# Substitutions in a minibinder against nitrate reductase

The target is the FR-type FAD-binding domain of NADPH nitrate reductase from Emericella nidulans. The site spans strands and loops that mix hydrophobic and polar side chains.

Target sequence: KAWTKATLTKKTSVSSDTHIFTLSLEHPSQALGLPTGQHLMLKTPDPKSSSSGSIIRSYTPISPSDQLGMVDILIKIYAETPSIPGGKMTTALDTLPLGSVIECKGPTGRFEYL

Starting minibinder, 63 residues: SRLSPAERRRAEERMLELLGGDRARVERLKRGPAGEYLARAASFNADPEQQRDIVESVLRDMQ

A model of the two together, with the target as the first chain:
């Protein structure tokens, strides 16, 4: 299964460090088709490395599996502290401006119903 | 679209388990501004460590 492009169109705060990231899918009538409880892989460039580096992590969307054109993902940001490194993926996501492209793929390397 | 009654009960039970049986904290989460989003996350998210971190972060902000 290939990576699909999605665009970060909205970031909604539910707490100071936890946000809903709304990703618009490439086509407005597209659904991800993930079974409930399955994970979506996200891939984003690593802002702290060369332009060829990327970060990949799995998340479970909180939008319905049959939602068209978009997916919502609830993510807690693990910020860096003097004694603890920050989460690579979550801090990278937190730095992305709206309009940024994020690649997604799911479920974990498998198509179960297409 | 919206969570079914069964899904909501399951989400509440998961939140209760994550919070060590503390019903008062579960009720605070449910009534707070993030309640619906947390119920959806508890219903759909399979990673209990990540779920616990999010729930605790939200509770901390509500103090």
């Amino acid at each position: 299964k290939a990576w699909t492009k999605a665009t970060l169109t909205k970031k909604t705060s539910v707490s100071s460090d936890t946000h809903i990231f709304t990703l618009s899918l490439e086509h407005p009538s597209q659904a991800l088709g993930l079974p409930t409880g399955q994970h979506l892989m996200l891939k984003t460039p690593d802002p702290k490395s060369s332009s060829s580096g990327s970060i990949i992590r799995s998340y479970t969307p909180i939008s319905p599996s049959d939602q068209l054109g978009m997916v919502d993902i609830l993510i807690k940001i693990y910020a860096e502290t003097p004694s603890i490194p920050g989460g690579k993926m979550t801090t990278a996501l937190d730095t992305l401006p709206l309009g940024s492209v994020i690649e997604c793929k799911g479920p974990t390397g498998r198509f179960e119903y297409l | 679209s919206r969570l079914s009654p069964a899904e909501r009960r399951r989400a509440e039970e998961r939140m209760l388990e994550l919070l060590g049986g503390d019903r008062a904290r579960v009720e605070r989460l449910k009534r707070g501004p993030a309640g619906e989003y947390l119920a959806r996350a508890a219903s759909f998210n399979a990673d209990p460590e990540q779920q616990r971190d999010i729930v605790e972060s939200v509770l901390r902000d509500m103090q």

All structures and shifts in binding described here come from computation, not experiment. Each step alters the parent sequence, meaning the best design so far, and is compared with it.

## Step 1

What does p.Ile54Val do in binder helix 4?

It is predicted to impair binding and is dropped. Isoleucine rests against target Thr18 and Leu74, whereas valine here keeps only Leu74, and binder Phe44 leaves target Ile62. The smaller side chain may fill this patch less well.

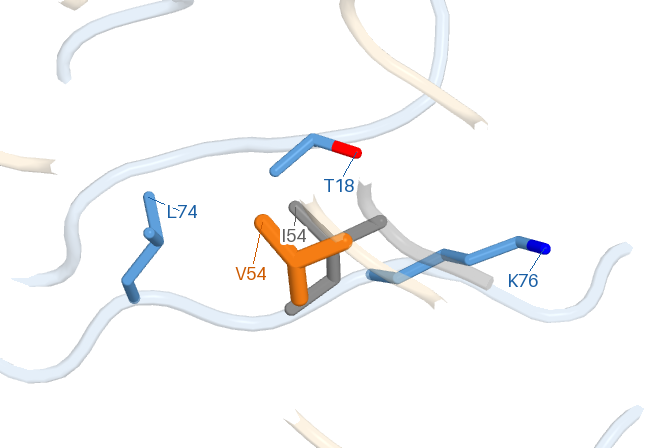
The p.Ile54Val substitution, old side chain gray and new orange, beside target Thr18, Leu74 and Lys76 in blue. These views use one predicted model apiece and draw its polar contacts as dashes; the text follows the consensus of the predictions, so the two can differ.

## Step 2

How does p.Val58Tyr fare in helix 4?

Binding is predicted to be greatly impaired, so valine stays. It only grazes target Ser15, and the variant cannot be placed reliably on the target. There may be too little room for a ring.

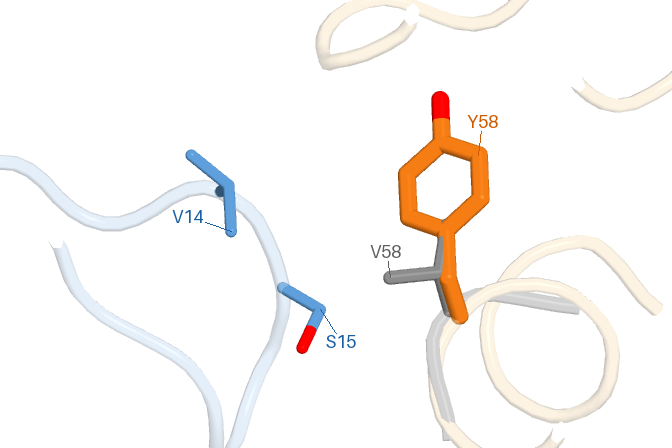
Binder p.Val58Tyr beside target Val14 and Ser15.

## Step 3

What follows from p.Asp61Ser in helix 4?

This substitution is predicted to impair binding and is discarded. Aspartate lies against target Ser15 and hydrogen-bonds to Ser16, including its backbone. The variant's placement is uncertain, but short, neutral serine plausibly cannot replace the carboxylate.

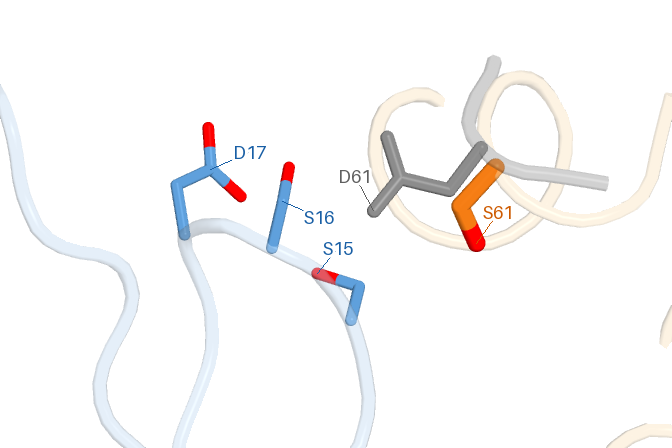
Binder p.Asp61Ser, overlaid on the earlier pose, with target Ser15, Ser16 and Asp17.

## Step 4

How does p.Phe44Lys affect binding from a binder loop?

It is predicted to improve binding and enters the parent sequence. Phenylalanine touches target Thr36 and Ile62; lysine keeps Ile62 and hydrogen-bonds to the Ser63 backbone. A hydrocarbon stem with a polar tip may suit this mixed surface.

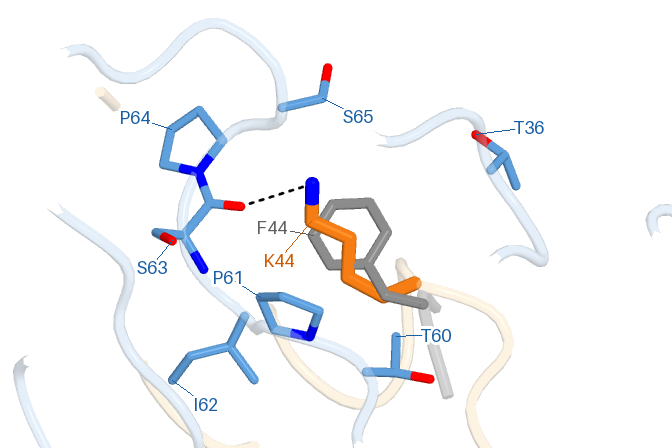
Binder p.Phe44Lys with target Thr36, Thr60, Pro61, Ile62, Ser63, Pro64 and Ser65.

## Step 5

What does p.Arg40Ile/p.Ala41Met do in helix 3?

Predicted binding improves, and both are carried forward. Binder Ile40 settles against target Ile62, which arginine only brushes, and Met41 meets target Leu74, which alanine scarcely reaches. Binder Arg2 gains target Pro64, while Lys44 leaves target Ile62. Added hydrophobic packing may help, though neither substitution is isolated.

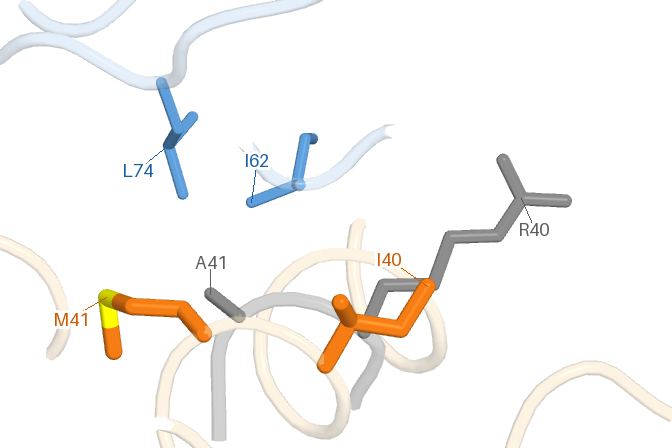
Binder p.Arg40Ile/p.Ala41Met beside target Ile62 and Leu74.

## Step 6

What happens with p.Lys44Gln/p.Ile54Trp, in a loop and helix 4?

The pair is predicted to impair binding severely and is dropped. In the parent sequence, lysine now touches target Thr60, and isoleucine touches Thr18 and Leu74. No dependable binding arrangement emerges for the variant. Tryptophan may crowd the strands, but glutamine could also contribute.

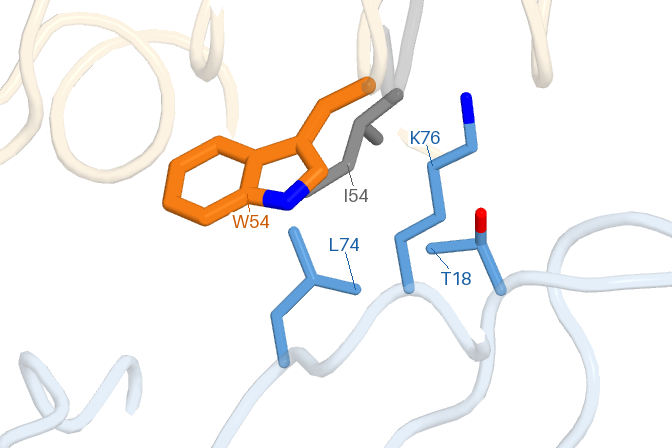
Binder p.Ile54Trp near target Thr18, Leu74 and Lys76.

## Step 7

How does p.Ala34Leu/p.Asp61Leu, in a loop and helix 4, compare?

A large impairment of binding is predicted, and neither is kept. Alanine sits against target Val14 and aspartate hydrogen-bonds to target Ser16, but the variant's position is unresolved. Leucine's side chain cannot form such bonds, which may be part of the cost.

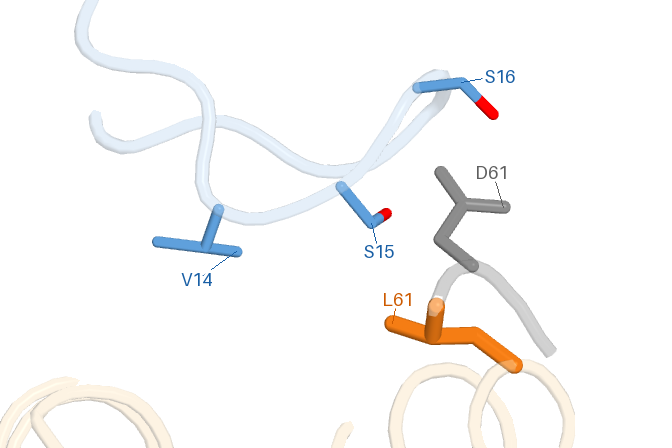
Binder p.Asp61Leu, overlaid on the earlier pose, with target Val14, Ser15 and Ser16.

## Step 8

What comes of p.Met41Phe/p.Glu49Arg in helices 3 and 4?

Together they are predicted to impair binding sharply, leaving the parent sequence unchanged. Methionine contacts target Leu74, while glutamate has no lasting target partner. The variant has no reliable placement, so contacts cannot separate the rigid ring's effect from the charge reversal's.

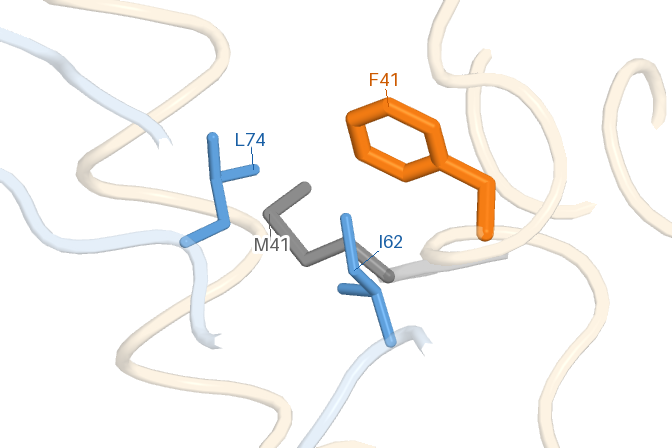
Binder p.Met41Phe beside target Ile62 and Leu74.

## Step 9

What does p.Arg2Lys/p.Ile54Leu do, near the N-terminus and in helix 4?

It is predicted to impair binding greatly and is discarded. Binder position 2 loses target Pro64, and position 54 trades target Thr18 for Lys76 while keeping Leu74. Binder Met41 shifts from target Leu74 to Thr60 and Ile62. Leucine's different branching may disturb the packing, though its share is unknown.

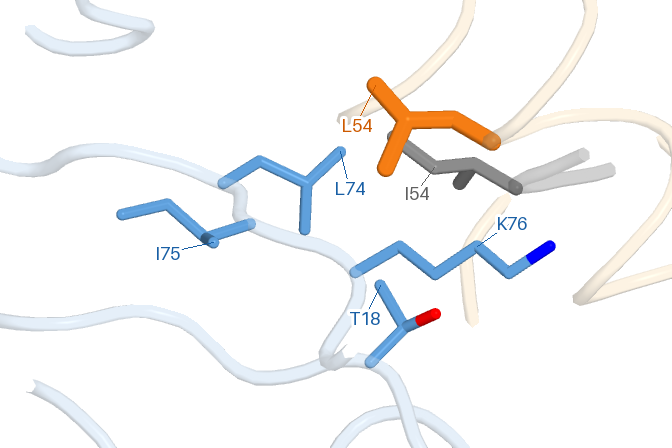
Binder p.Ile54Leu with target Thr18, Leu74, Ile75 and Lys76.

## Step 10

How does p.Lys30Ala fare in helix 2?

Predicted binding is essentially unchanged, and the parent sequence keeps lysine. Neither side chain steadily engages the target, which probably explains the tolerance, although binder Tyr37 leaves target Ile62 and binder Arg60 approaches target Lys76.

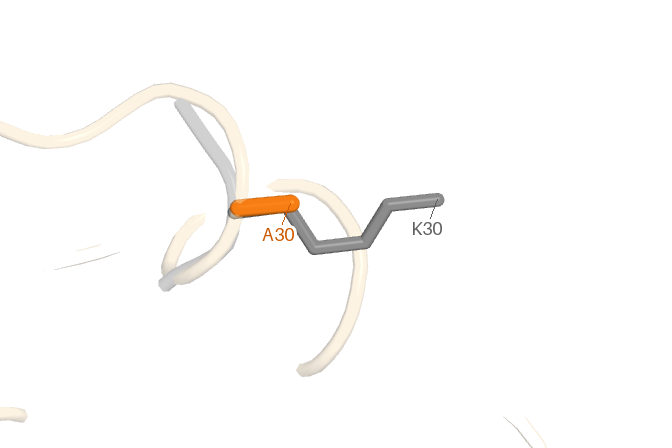
Binder p.Lys30Ala, with no target residue near enough to draw.

## Step 11

What follows from p.Ile40Leu/p.Asp61Asn in helices 3 and 4?

The combination is predicted to impair binding and is dropped. Leucine only skims target Ile62, where isoleucine packs. Asparagine still hydrogen-bonds to target Ser16, but no longer to its backbone, perhaps because an amide is a weaker acceptor than a carboxylate. Either loss could matter.

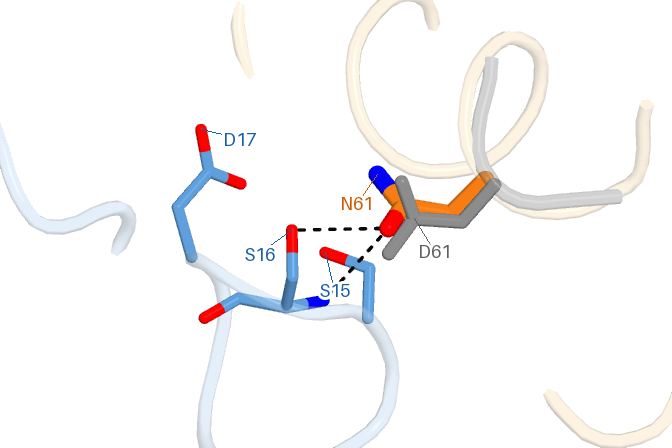
Binder p.Asp61Asn beside target Ser15, Ser16 and Asp17.

## Step 12

What happens with p.Gly32Ala/p.Ile40Arg, in a loop and helix 3?

Binding is predicted to improve, and both join the parent sequence. Restored Arg40 keeps target Ile62 and reaches Pro64, which binder Arg2 releases. Position 32 has no steady target contact before or after. Arginine's reach or a stiffer loop might be responsible.

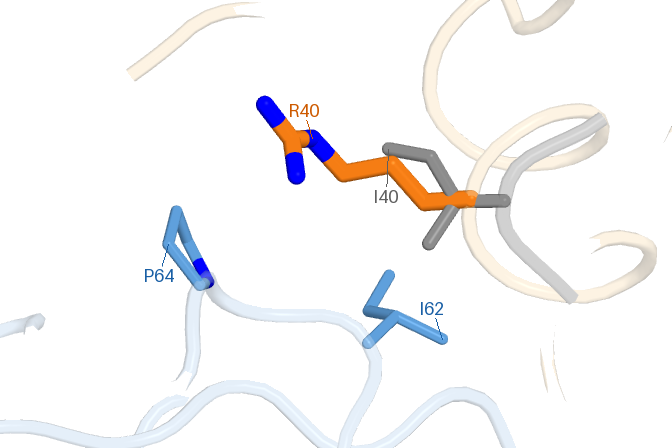
Binder p.Ile40Arg with target Ile62 and Pro64.

## Step 13

What is the effect of p.Leu38Val in helix 3?

Valine is predicted to impair binding, so leucine stays. Its glancing contact with target Leu74 disappears, and binder Arg40 loses target Pro64. Leucine may help position the helix.

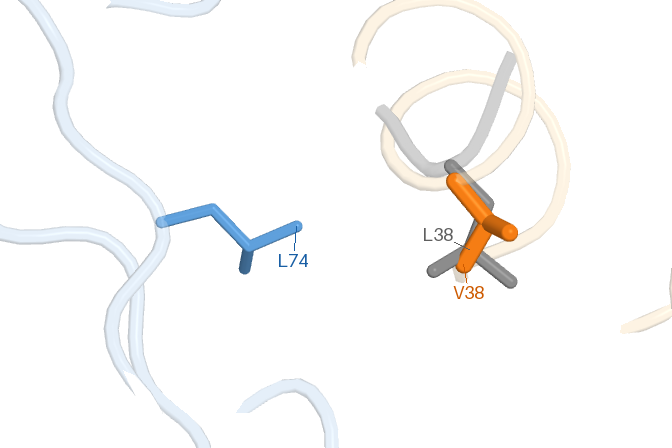
Binder p.Leu38Val near target Leu74.

## Step 14

How does p.Met41Phe/p.Lys44Gly fare, in helix 3 and the following loop?

It is predicted to impair binding heavily and is set aside. Phenylalanine retains target Leu74 and adds Ile62, while glycine gives up lysine's contact with target Thr60. An awkward ring or a looser loop could outweigh the added packing.

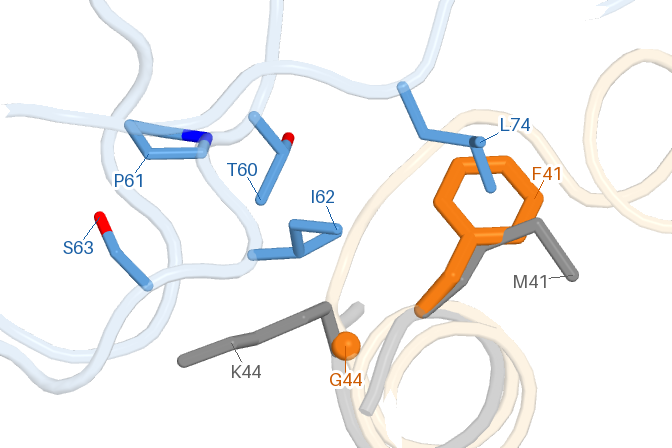
Binder p.Met41Phe/p.Lys44Gly with target Thr60, Pro61, Ile62, Ser63 and Leu74.

## Step 15

What does p.Met41Phe/p.Ile54Val do in helices 3 and 4?

Predicted binding is greatly impaired, and neither is retained. Phenylalanine again adds target Ile62 to Leu74, and valine this time keeps both target Thr18 and Leu74. Binder Arg40, however, loses target Ile62 and Pro64. The contacts do not fully explain so large a drop.

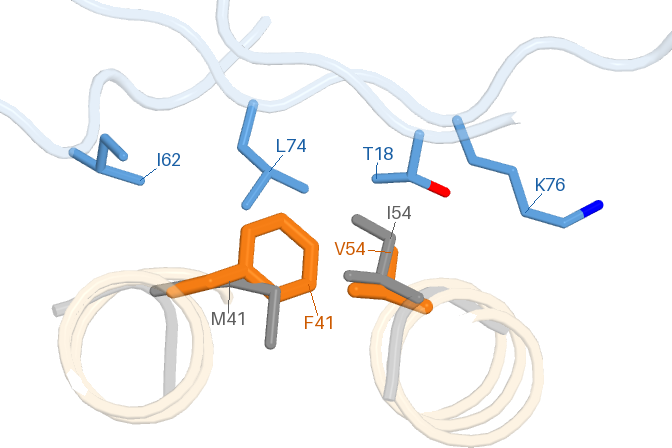
Binder p.Met41Phe/p.Ile54Val beside target Thr18, Ile62, Leu74 and Lys76.

## Step 16

What comes of p.Lys44Arg/p.Asp61Gly, in a loop and helix 4?

These substitutions are predicted to impair binding severely and are dropped. Arginine exchanges lysine's packing on target Thr60 for backbone hydrogen bonds to Pro61 and Ser63. Glycine loses aspartate's hold on target Ser15 and Ser16, the likelier cost given step 3.

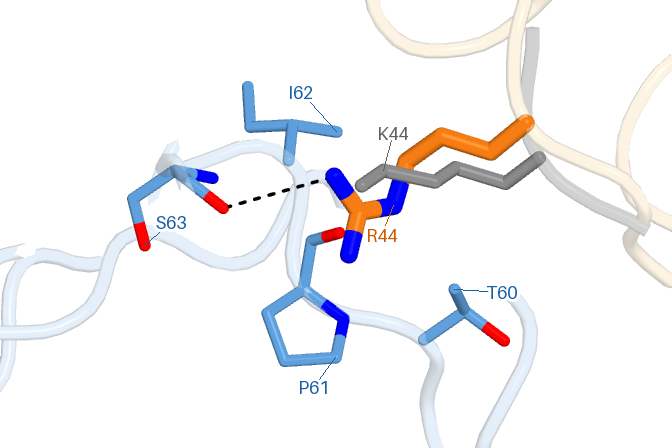
Binder p.Lys44Arg with target Thr60, Pro61, Ile62 and Ser63.

## Step 17

How does p.Ala46His/p.Ser57Gln, in a loop and helix 4, compare?

It is predicted to impair binding sharply, so the parent sequence stands. Serine hydrogen-bonds to target Ser15, Asp17 and Thr18, whereas glutamine merely brushes Ser15. Position 46 goes from grazing target Thr60 to grazing Ile62. Binder Lys44 and Asp53 lose target Thr60 and Tyr78, respectively. Glutamine may be too long for this niche, though histidine could contribute.

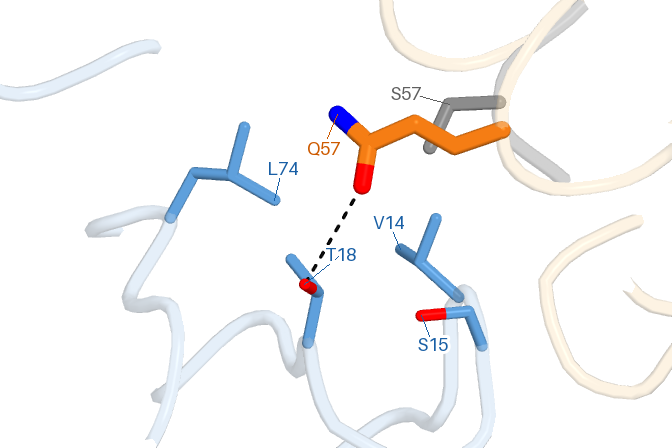
Binder p.Ser57Gln, the old binder overlaid on the new pose, with target Val14, Ser15, Thr18 and Leu74.

## Step 18

What follows from p.Tyr37Phe/p.Asp53Ala in helices 3 and 4?

The pair is predicted to impair binding and is discarded. Phenylalanine keeps target Ile20 but loses Ile62. Alanine touches target Lys76 in place of aspartate's packing and hydrogen bond with target Tyr78. Binder Arg40 also leaves target Ile62 and Pro64. Either missing polar group could matter.

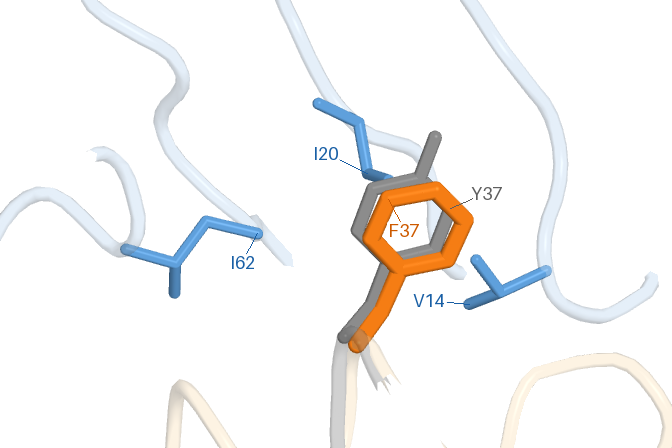
Binder p.Tyr37Phe beside target Val14, Ile20 and Ile62.

## The resulting design

The best design comes from step 12 and carries p.Gly32Ala/p.Ala41Met/p.Phe44Lys, with position 40 back to arginine. Together these are predicted to improve binding greatly over the start, with a confidently modelled interface.

Final sequence: SRLSPAERRRAEERMLELLGGDRARVERLKRAPAGEYLARMASKNADPEQQRDIVESVLRDMQ

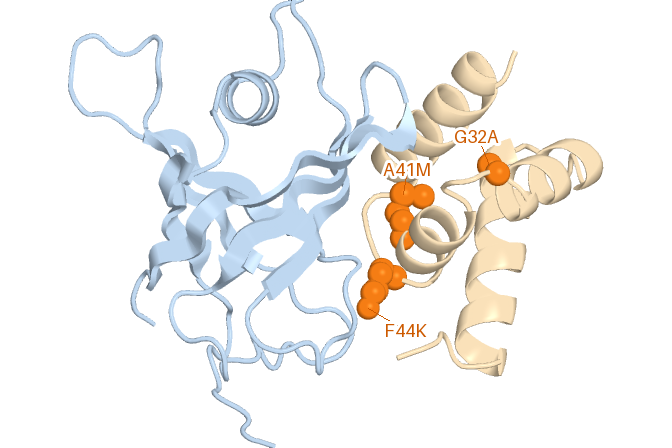
The final complex, target pale blue and binder pale orange, with side chains that differ from the start as orange spheres.

## What this target wants from a binder

The predictions favor closely fitted hydrophobic packing: binder Ala34 on target Val14, Tyr37 on target Ile20 and Ile62, flexible Met41 on target Leu74, and branched Ile54 on target Thr18 and Leu74. Alongside, they favor long side chains with charged tips, Arg40 over target Ile62 and Pro64 and Lys44 against target Thr60.

Helix 4 supplies the favored hydrogen bonds: Asp53 to target Tyr78, small Ser57 to target Ser15, Asp17 and Thr18, and Asp61 to target Ser16.

Single substitutions argue against valine at binder positions 38 and 54, tyrosine at 58 and serine at 61. Every variant replacing Ile54 or Asp61 has poorer predicted binding. Phenylalanine at 41 and glutamine at 57 also look best avoided, although that evidence comes only from paired substitutions.